User: A lone tyrosine is the only aromatic residue at the binding site of this target, a four helix bundle protein from Comamonas.

Target sequence: MALTTDLDIYKQASGLLSLAIDVQAQIPRAFRASMGCRIADECVELLVLIGRANAARTGPARAAHIDALLERLEVARFLLRAAHDHKQRLISTSLWTRSIAISDSISKQAHGWLKSARQRP

Starting minibinder: SLEEEEEEIDKQFFKALAALDREYAKKYGEVAYEEEEDAEEIEAELSVASSLAKYKALKEYDKKEAKIMKKYGFEVEEDFDEEDFEFLEALQ

The two are predicted to dock like this:
């Protein structure tokens, strides 16, 4: 079993967390609680779910964690898009574009992992 | 007067928040510079240890802000999941 911290999907999710914290550091205080902290907390949940999926002992247990991972990823995507689409542009188009690239990589890897998990007992 | 006391309390409150914001900005810069110090900036952007350190600094800021808010009579919710963070640290 590979160490969770060596998995590329985990490294990508760590990058998304770093990006979310960079966003938090730059936005006005009025929006930090509603946007920045929520995005960072969702990214931490992604890391936890990847760790749980890696540690899972059965295909169905692993698939359940990966399904949850995909659900939380969509919440993070929604929040990042909302921050970008906000009237005050809480994140730049550059940061948002980076977030899309990272989240697409996570999603692609998670779907492949999900197929593998569902084929195992 | 009551009005003068309330204005002084307000000044102290905003001064405390401003000081906290300056401390966080300095700490954030220190963490970010450590990532940019190496020739492997791309790899540093994906570093798990650096991301967790940034998250911990954010949560320490939230805790200090909550203390200031409570001191001046505001209600605050703290939402740090220590169990999740301990799990992630154990993976290091």
């Amino acid at each position: 079993m590979a160490l969770t911290t060596d998995l590329d999907i985990y490294k990508q999710a760590s990058g998304l967390l770093s990006l979310a914290i960079d966003v938090q550091a730059q936005i006005p205080r009025a929006f930090r609680a509603s946007m920045g902290c929520r995005i960072a907390d969702e990214c931490v949940e992604l890391l936890v779910l990847i760790g749980r999926a890696n540690a899972a002992r059965t295909g169905p247990a692993r698939a359940a964690h990966i399904d949850a991972l995909l659900e939380r990823l969509e919440v993070a995507r929604f929040l990042l898009r909302a921050a970008h689409d906000h009237k005050q542009r809480l994140i730049s188009t550059s940061l948002w574009t980076r977030s899309i690239a990272i989240s697409d990589s996570i999603s692609k890897q998670a779907h492949g992992w999900l197929k593998s998990a569902r084929q195992r007992p | 007067s009551l009005e003068e006391e309330e204005e002084e309390i307000d000044k102290q409150f905003f001064k405390a928040l401003a000081a906290l914001d300056r401390e966080y900005a300095k700490k954030y810069g220190e963490v970010a510079y450590e990532e940019e110090e190496d020739a492997e900036e791309i790899e540093a952007e994906l570093s798990v240890a650096s991301s967790l350190a940034k998250y911990k600094a954010l949560k320490e800021y939230d805790k200090k802000e909550a203390k200031i808010m409570k001191k001046y009579g505001f209600e605050v919710e703290e939402d740090f999941d220590e169990e999740d963070f301990e799990f992630l640290e154990a993976l290091q």

How do the two meet?

Advisor: Every structure and effect here is a prediction, with no binding measurement behind it. That tyrosine, target Y10, lies against binder V48 and L91. On the binder's second helix, Y55 sits among nonpolar target residues, while K54 and K59 pair with target D22 and D41. The third helix covers target L47 and V48, and the first reaches target R29.

User: Call the best design so far the template. What does binder change L88A do to the strength of the complex?

Advisor: It is predicted to weaken it, so the template stays. Binder L88, on the third helix, rests against target L47 and V48. With alanine, the binder cannot be placed reliably, perhaps because a methyl group is too short to cover that nonpolar patch.

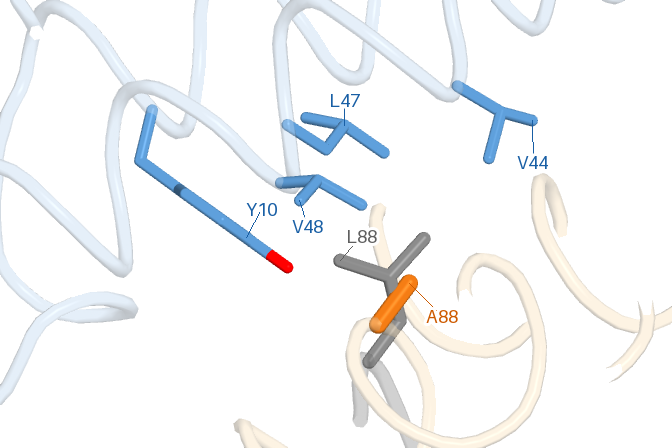
Binder L88A near target Y10, V44, L47 and V48, with the old side chain gray, the new one orange and target residues blue. Here and below, any dashes link polar atoms that lie close in one sampled model; some don't hold up in repeat predictions, and the text doesn't count them.

User: Does binding survive D62Q intact?

Advisor: Yes, and it is predicted to improve. Binder D62, on the second helix, only grazes target C37. Glutamine settles against it, and binder L58 now reaches it too. A longer, uncharged side chain plausibly suits this weakly polar spot. This design becomes the template.

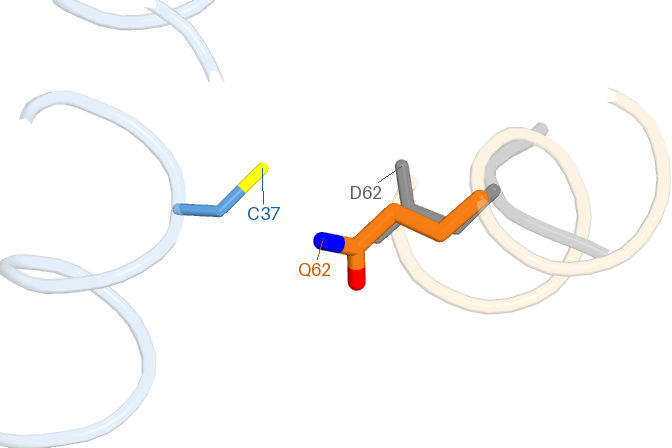
Binder D62Q beside target C37.

User: How would you describe the impact of D84L on binding?

Advisor: Negative, by prediction. Binder D84, on the third helix, touches target V48 and forms a salt bridge with R52, despite the nearby negative charge of E45. Leucine keeps only the V48 contact, and binder F87 loses target G51. Those losses may outweigh the relief from repulsion in this template, which keeps D84.

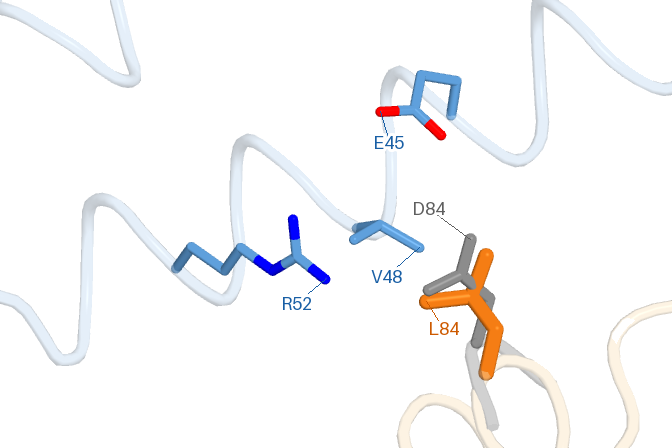
Binder D84L with target E45, V48 and R52.

User: What do S47W and L88N together do to the strength of the complex?

Advisor: They weaken it greatly in the prediction, and neither is kept. Binder S47, on the second helix, brushes target S14, while L88 covers target L47 and V48. After the changes, no dependable arrangement emerges. Tryptophan may crowd the interface, or asparagine may be too polar for its patch; this design cannot separate the two.

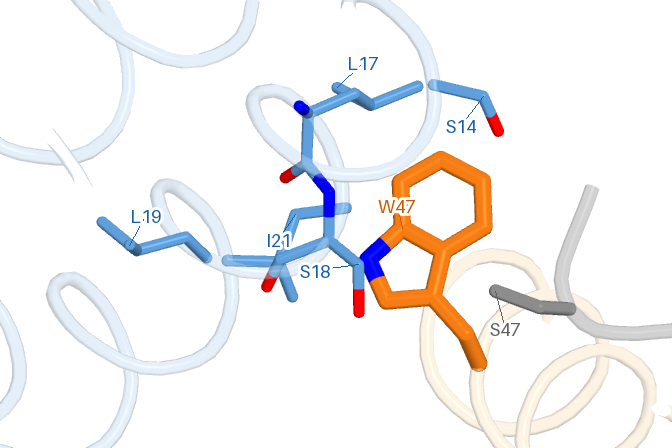
Binder S47W, overlaid on the template's pose, with target S14, L17, S18, L19 and I21.

User: Does binding survive E65D intact?

Advisor: Yes, predicted binding is about the same. On the binder's second helix, either acid forms a salt bridge with target R29, whose flexible side chain probably accommodates the shorter partner. Binder A44 gains target K11, while binder Y55 loses target I21. The template keeps E65.

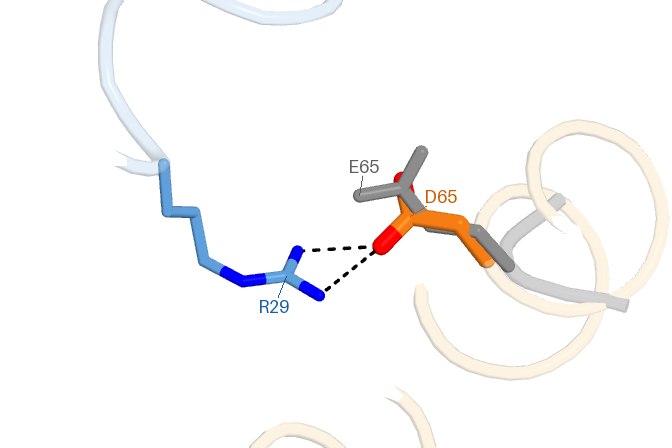
Binder E65D beside target R29.

User: How would you describe the impact of Y61Q?

Advisor: Strongly negative, as modelled. Binder Y61, on the second helix, hydrogen bonds to target R29 and R32. Glutamine leaves the binder's position uncertain. It can form hydrogen bonds too, but presumably lacks the reach and rigidity that the ring supplies. Y61 stays.

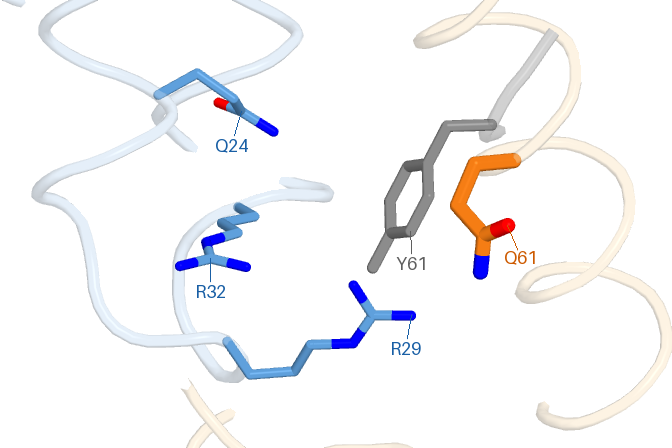
Binder Y61Q with target Q24, R29 and R32.

User: What does F87M do to the strength of the complex?

Advisor: It is expected to weaken it. Binder F87, on the third helix, lies over target V48 and G51, whereas methionine holds only V48. Glycine has no side chain, so a broad ring may cover that surface better. Binder A44, L58 and L88 gain contacts with target K11, I21 and V44 respectively, apparently without compensating. F87 stays.

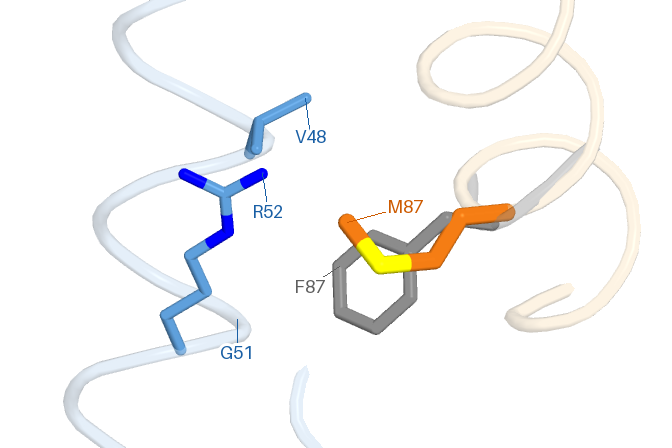
Binder F87M with target V48, G51 and R52.

User: Does binding survive L88A intact now that the template carries Q62?

Advisor: No, predicted binding weakens again. This time the binder can be placed, and its alanine merely skims target Y10, giving up leucine's hold on target L47 and V48. Target I21 also trades binder Y55 for L58. This supports the idea that position 88 needs nonpolar reach, and leucine remains.

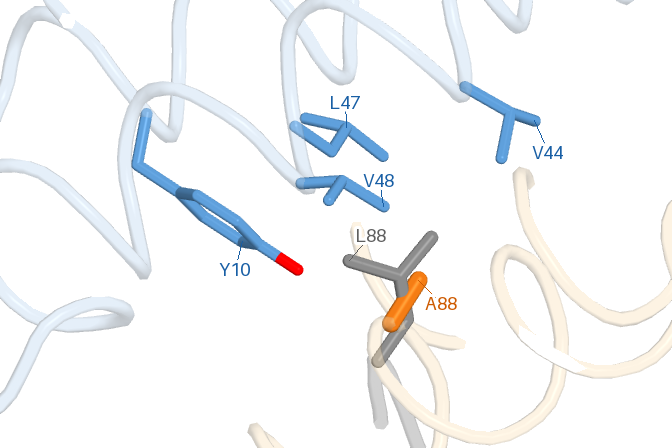
Binder L88A with target Y10, V44, L47 and V48.

User: How would you describe the joint impact of L17E and E37T?

Advisor: Very negative, according to the prediction. Binder L17, on the first helix, leans on target R29, while binder E37 sits in a loop with no lasting target contact. The changed binder finds no clear placement. An acid near an arginine might look attractive, but lost nonpolar packing or an altered loop could be responsible. Both changes are dropped.

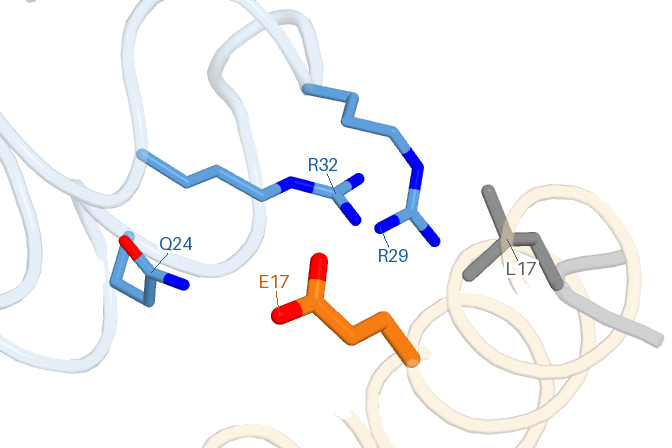
Binder L17E, overlaid on the template's pose, with target Q24, R29 and R32.

User: What does Y55H do to the strength of the complex?

Advisor: It sharply weakens the modelled complex. Binder Y55 nestles among target L17, I21, A40 and V44 and hydrogen bonds to D41. With histidine, there is no trustworthy bound structure. The smaller, more polar ring probably cannot both fill that space and reach the acid. Y55 stays.

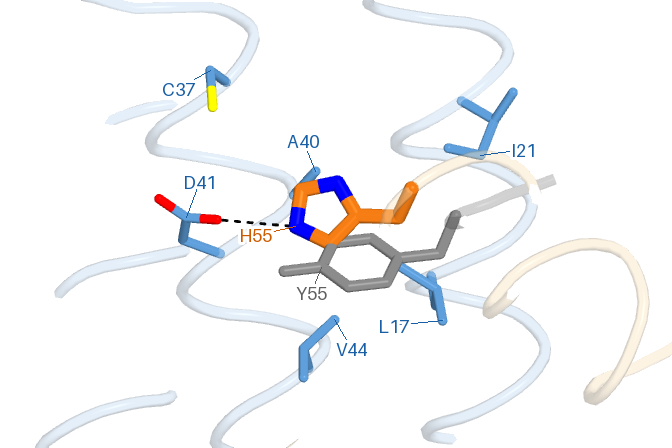
Binder Y55H with target L17, I21, C37, A40, D41 and V44.

User: Does binding survive S47M with L58F intact?

Advisor: Yes, and computed binding improves. Both lie on the binder's second helix. Where S47 brushes target S14, methionine rests on target K11. F58 keeps leucine's contacts with target Q24 and C37 and adds I21 and A40.

The binder also shifts. Its E6 and D10 now pair with target R29, while its L17 leaves R29 and its D21 loses salt bridges to target R29 and R32. Fuller packing may explain the gain, though neither change earns the credit alone. Both enter the template.

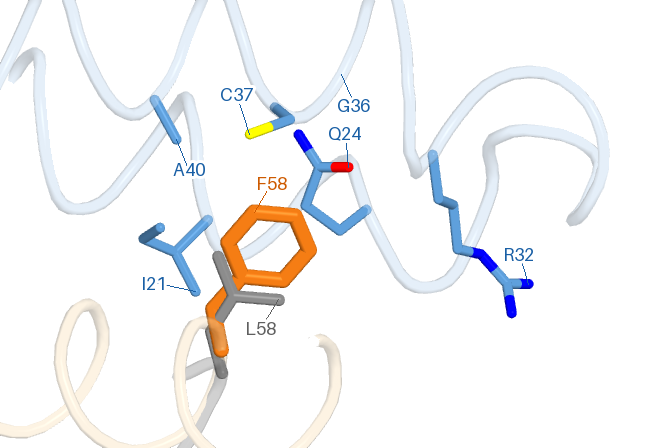
Binder L58F with target I21, Q24, R32, G36, C37 and A40.

User: How would you describe the impact of Y61D?

Advisor: Severely negative, the prediction says. In this template, binder Y61 both lies against target R32 and hydrogen bonds to it. Aspartate offers a complementary charge, yet gives no convincing placement. As with glutamine, the missing ring and shorter reach are likely causes. The template keeps tyrosine.

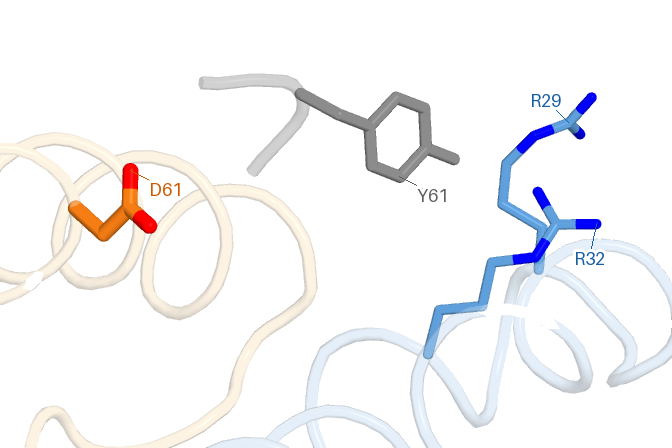
Binder Y61D, overlaid on the template's pose, with target R29 and R32.

User: What do E6F and E65D do to the strength of the complex?

Advisor: Nothing notable is predicted. On the binder's first helix, F6 keeps glutamate's packing against target R29 but loses the salt bridge, and binder D10 loses its own to R29. Meanwhile, binder D65 forms one where E65 hardly reaches. Binder M47 and V48 also gain target G15 and K11 respectively. The exchanges seem to cancel, and neither change is kept.

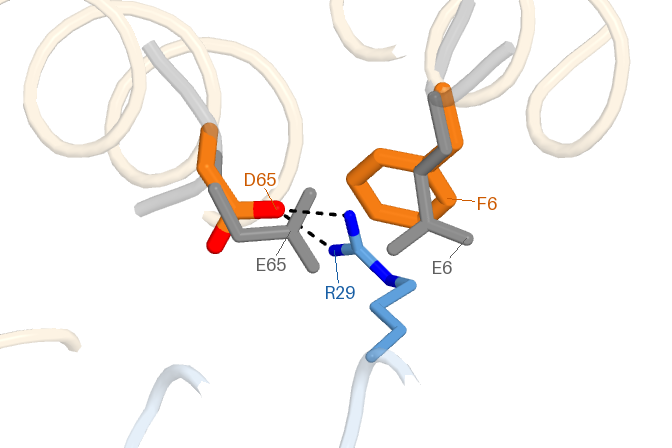
Binder E6F and E65D around target R29.

User: Does binding survive S51A with L52Y intact?

Advisor: No, it is predicted to weaken. On the binder's second helix, S51 touches target S14, L17 and S18, but alanine here retains only S14. Binder L52 grazes target L17, V44 and L47, whereas tyrosine finds no steady partner.

Binder Y55 also loses target A40 and its hydrogen bond to D41, and binder Y61 stops packing against target R32. New links from binder V48 to target K11, and from binder Y61 and E65 to target R29, apparently fall short of repaying that. The template is unchanged.

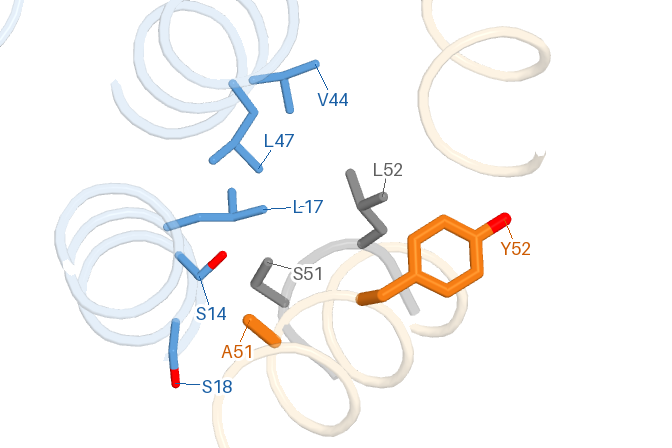
Binder S51A and L52Y with target S14, L17, S18, V44 and L47.

User: How would you describe the impact of E40Q with L88M?

Advisor: Heavily negative for predicted binding. Binder position 40, on the second helix, stays clear of steady target contact with either residue. At binder position 88, methionine keeps target L47 but exchanges V48 for V44. These modest differences do not explain so large a drop, and neither change is isolated. Both are left behind.

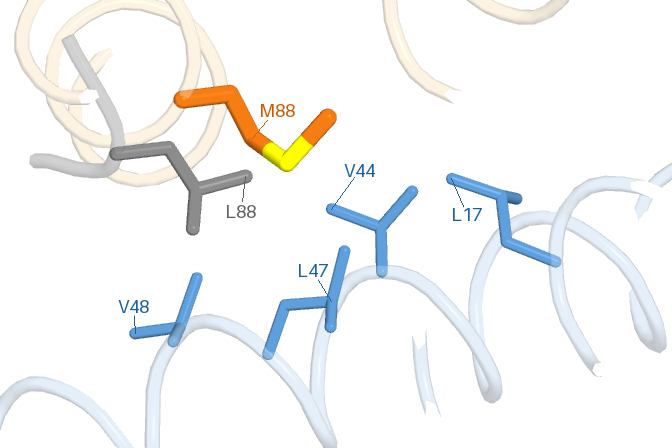
Binder L88M with target L17, V44, L47 and V48.

User: What does D84L do to the strength of the complex on the present template?

Advisor: Nothing notable, as computed. Binder position 84 gives up both its salt bridge to target R52 and its unfavorable closeness to E45. Leucine now meets target V44, while binder L88 loses target V48. The new packing may offset the losses, suggesting that this change's cost depends on the surrounding pose. D84 stays.

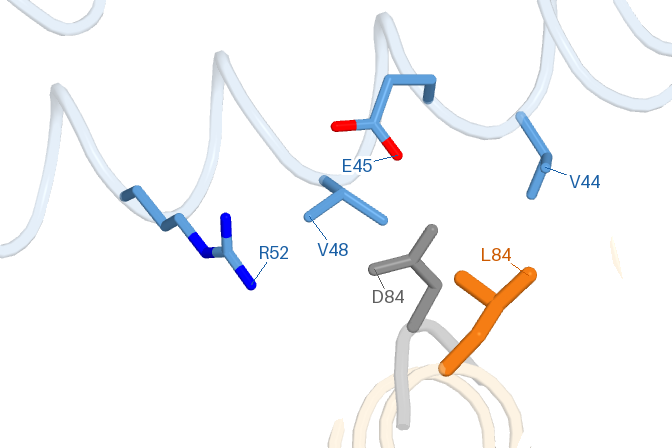
Binder D84L with target V44, E45, V48 and R52.

User: Does binding survive S51A alone?

Advisor: Yes, and it is predicted to improve, so A51 joins the template. Alanine touches target S14, L17 and S18 just as serine does, so the contacts leave the gain unexplained. Alanine favors helices and avoids burying a hydroxyl, either of which could help. The earlier paired loss therefore points to L52Y, alone or in combination.

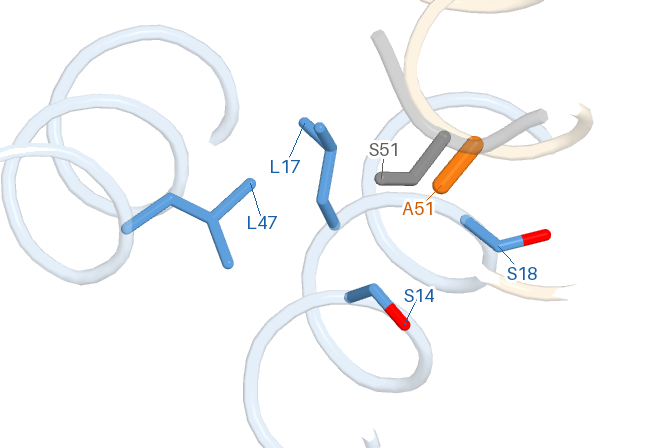
Binder S51A with target S14, L17, S18 and L47.

User: Which design is best overall?

Advisor: The one carrying S47M, S51A, L58F and D62Q, all on the second helix. It is predicted to bind far better than the start, with a confidently modelled interface.

Its sequence is: SLEEEEEEIDKQFFKALAALDREYAKKYGEVAYEEEEDAEEIEAELMVASALAKYKAFKEYQKKEAKIMKKYGFEVEEDFDEEDFEFLEALQ

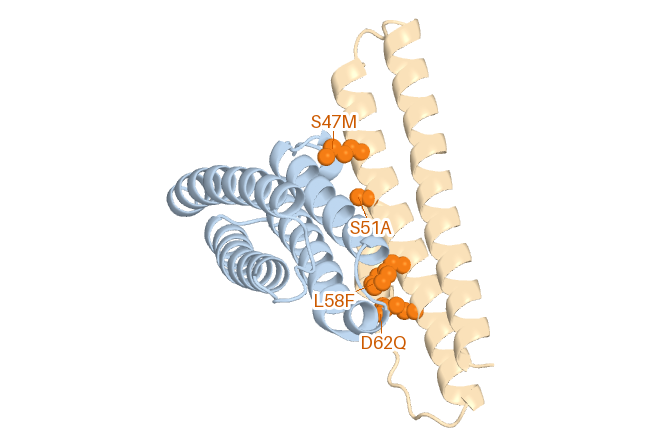
The whole final complex, with the target pale blue, the binder pale orange and side chains that differ from the start as orange spheres.

User: What does this target want from a binder?

Advisor: The predictions favor a closely fitting second helix. Binder Y55 supplies a ring for the patch around target L17, I21 and V44, plus a hydrogen bond to D41, while binder Y61 engages target R32. Around them, the binder does best with small alanine at 51, neutral glutamine at 62, and the larger nonpolar M47 and F58, tried only together. On the third helix, aromatic F87 and aliphatic L88 cover target L47, V48 and G51.

Complementary charges accompany this packing: binder K54 and K59, never varied, meet target D22 and D41, and binder acids meet target R29, R32 and R52. Some of those acids appear replaceable, depending on the template. The predictions argue against smaller polar replacements for binder Y55 or Y61, methionine in place of F87, shortening L88, and probably tyrosine at 52.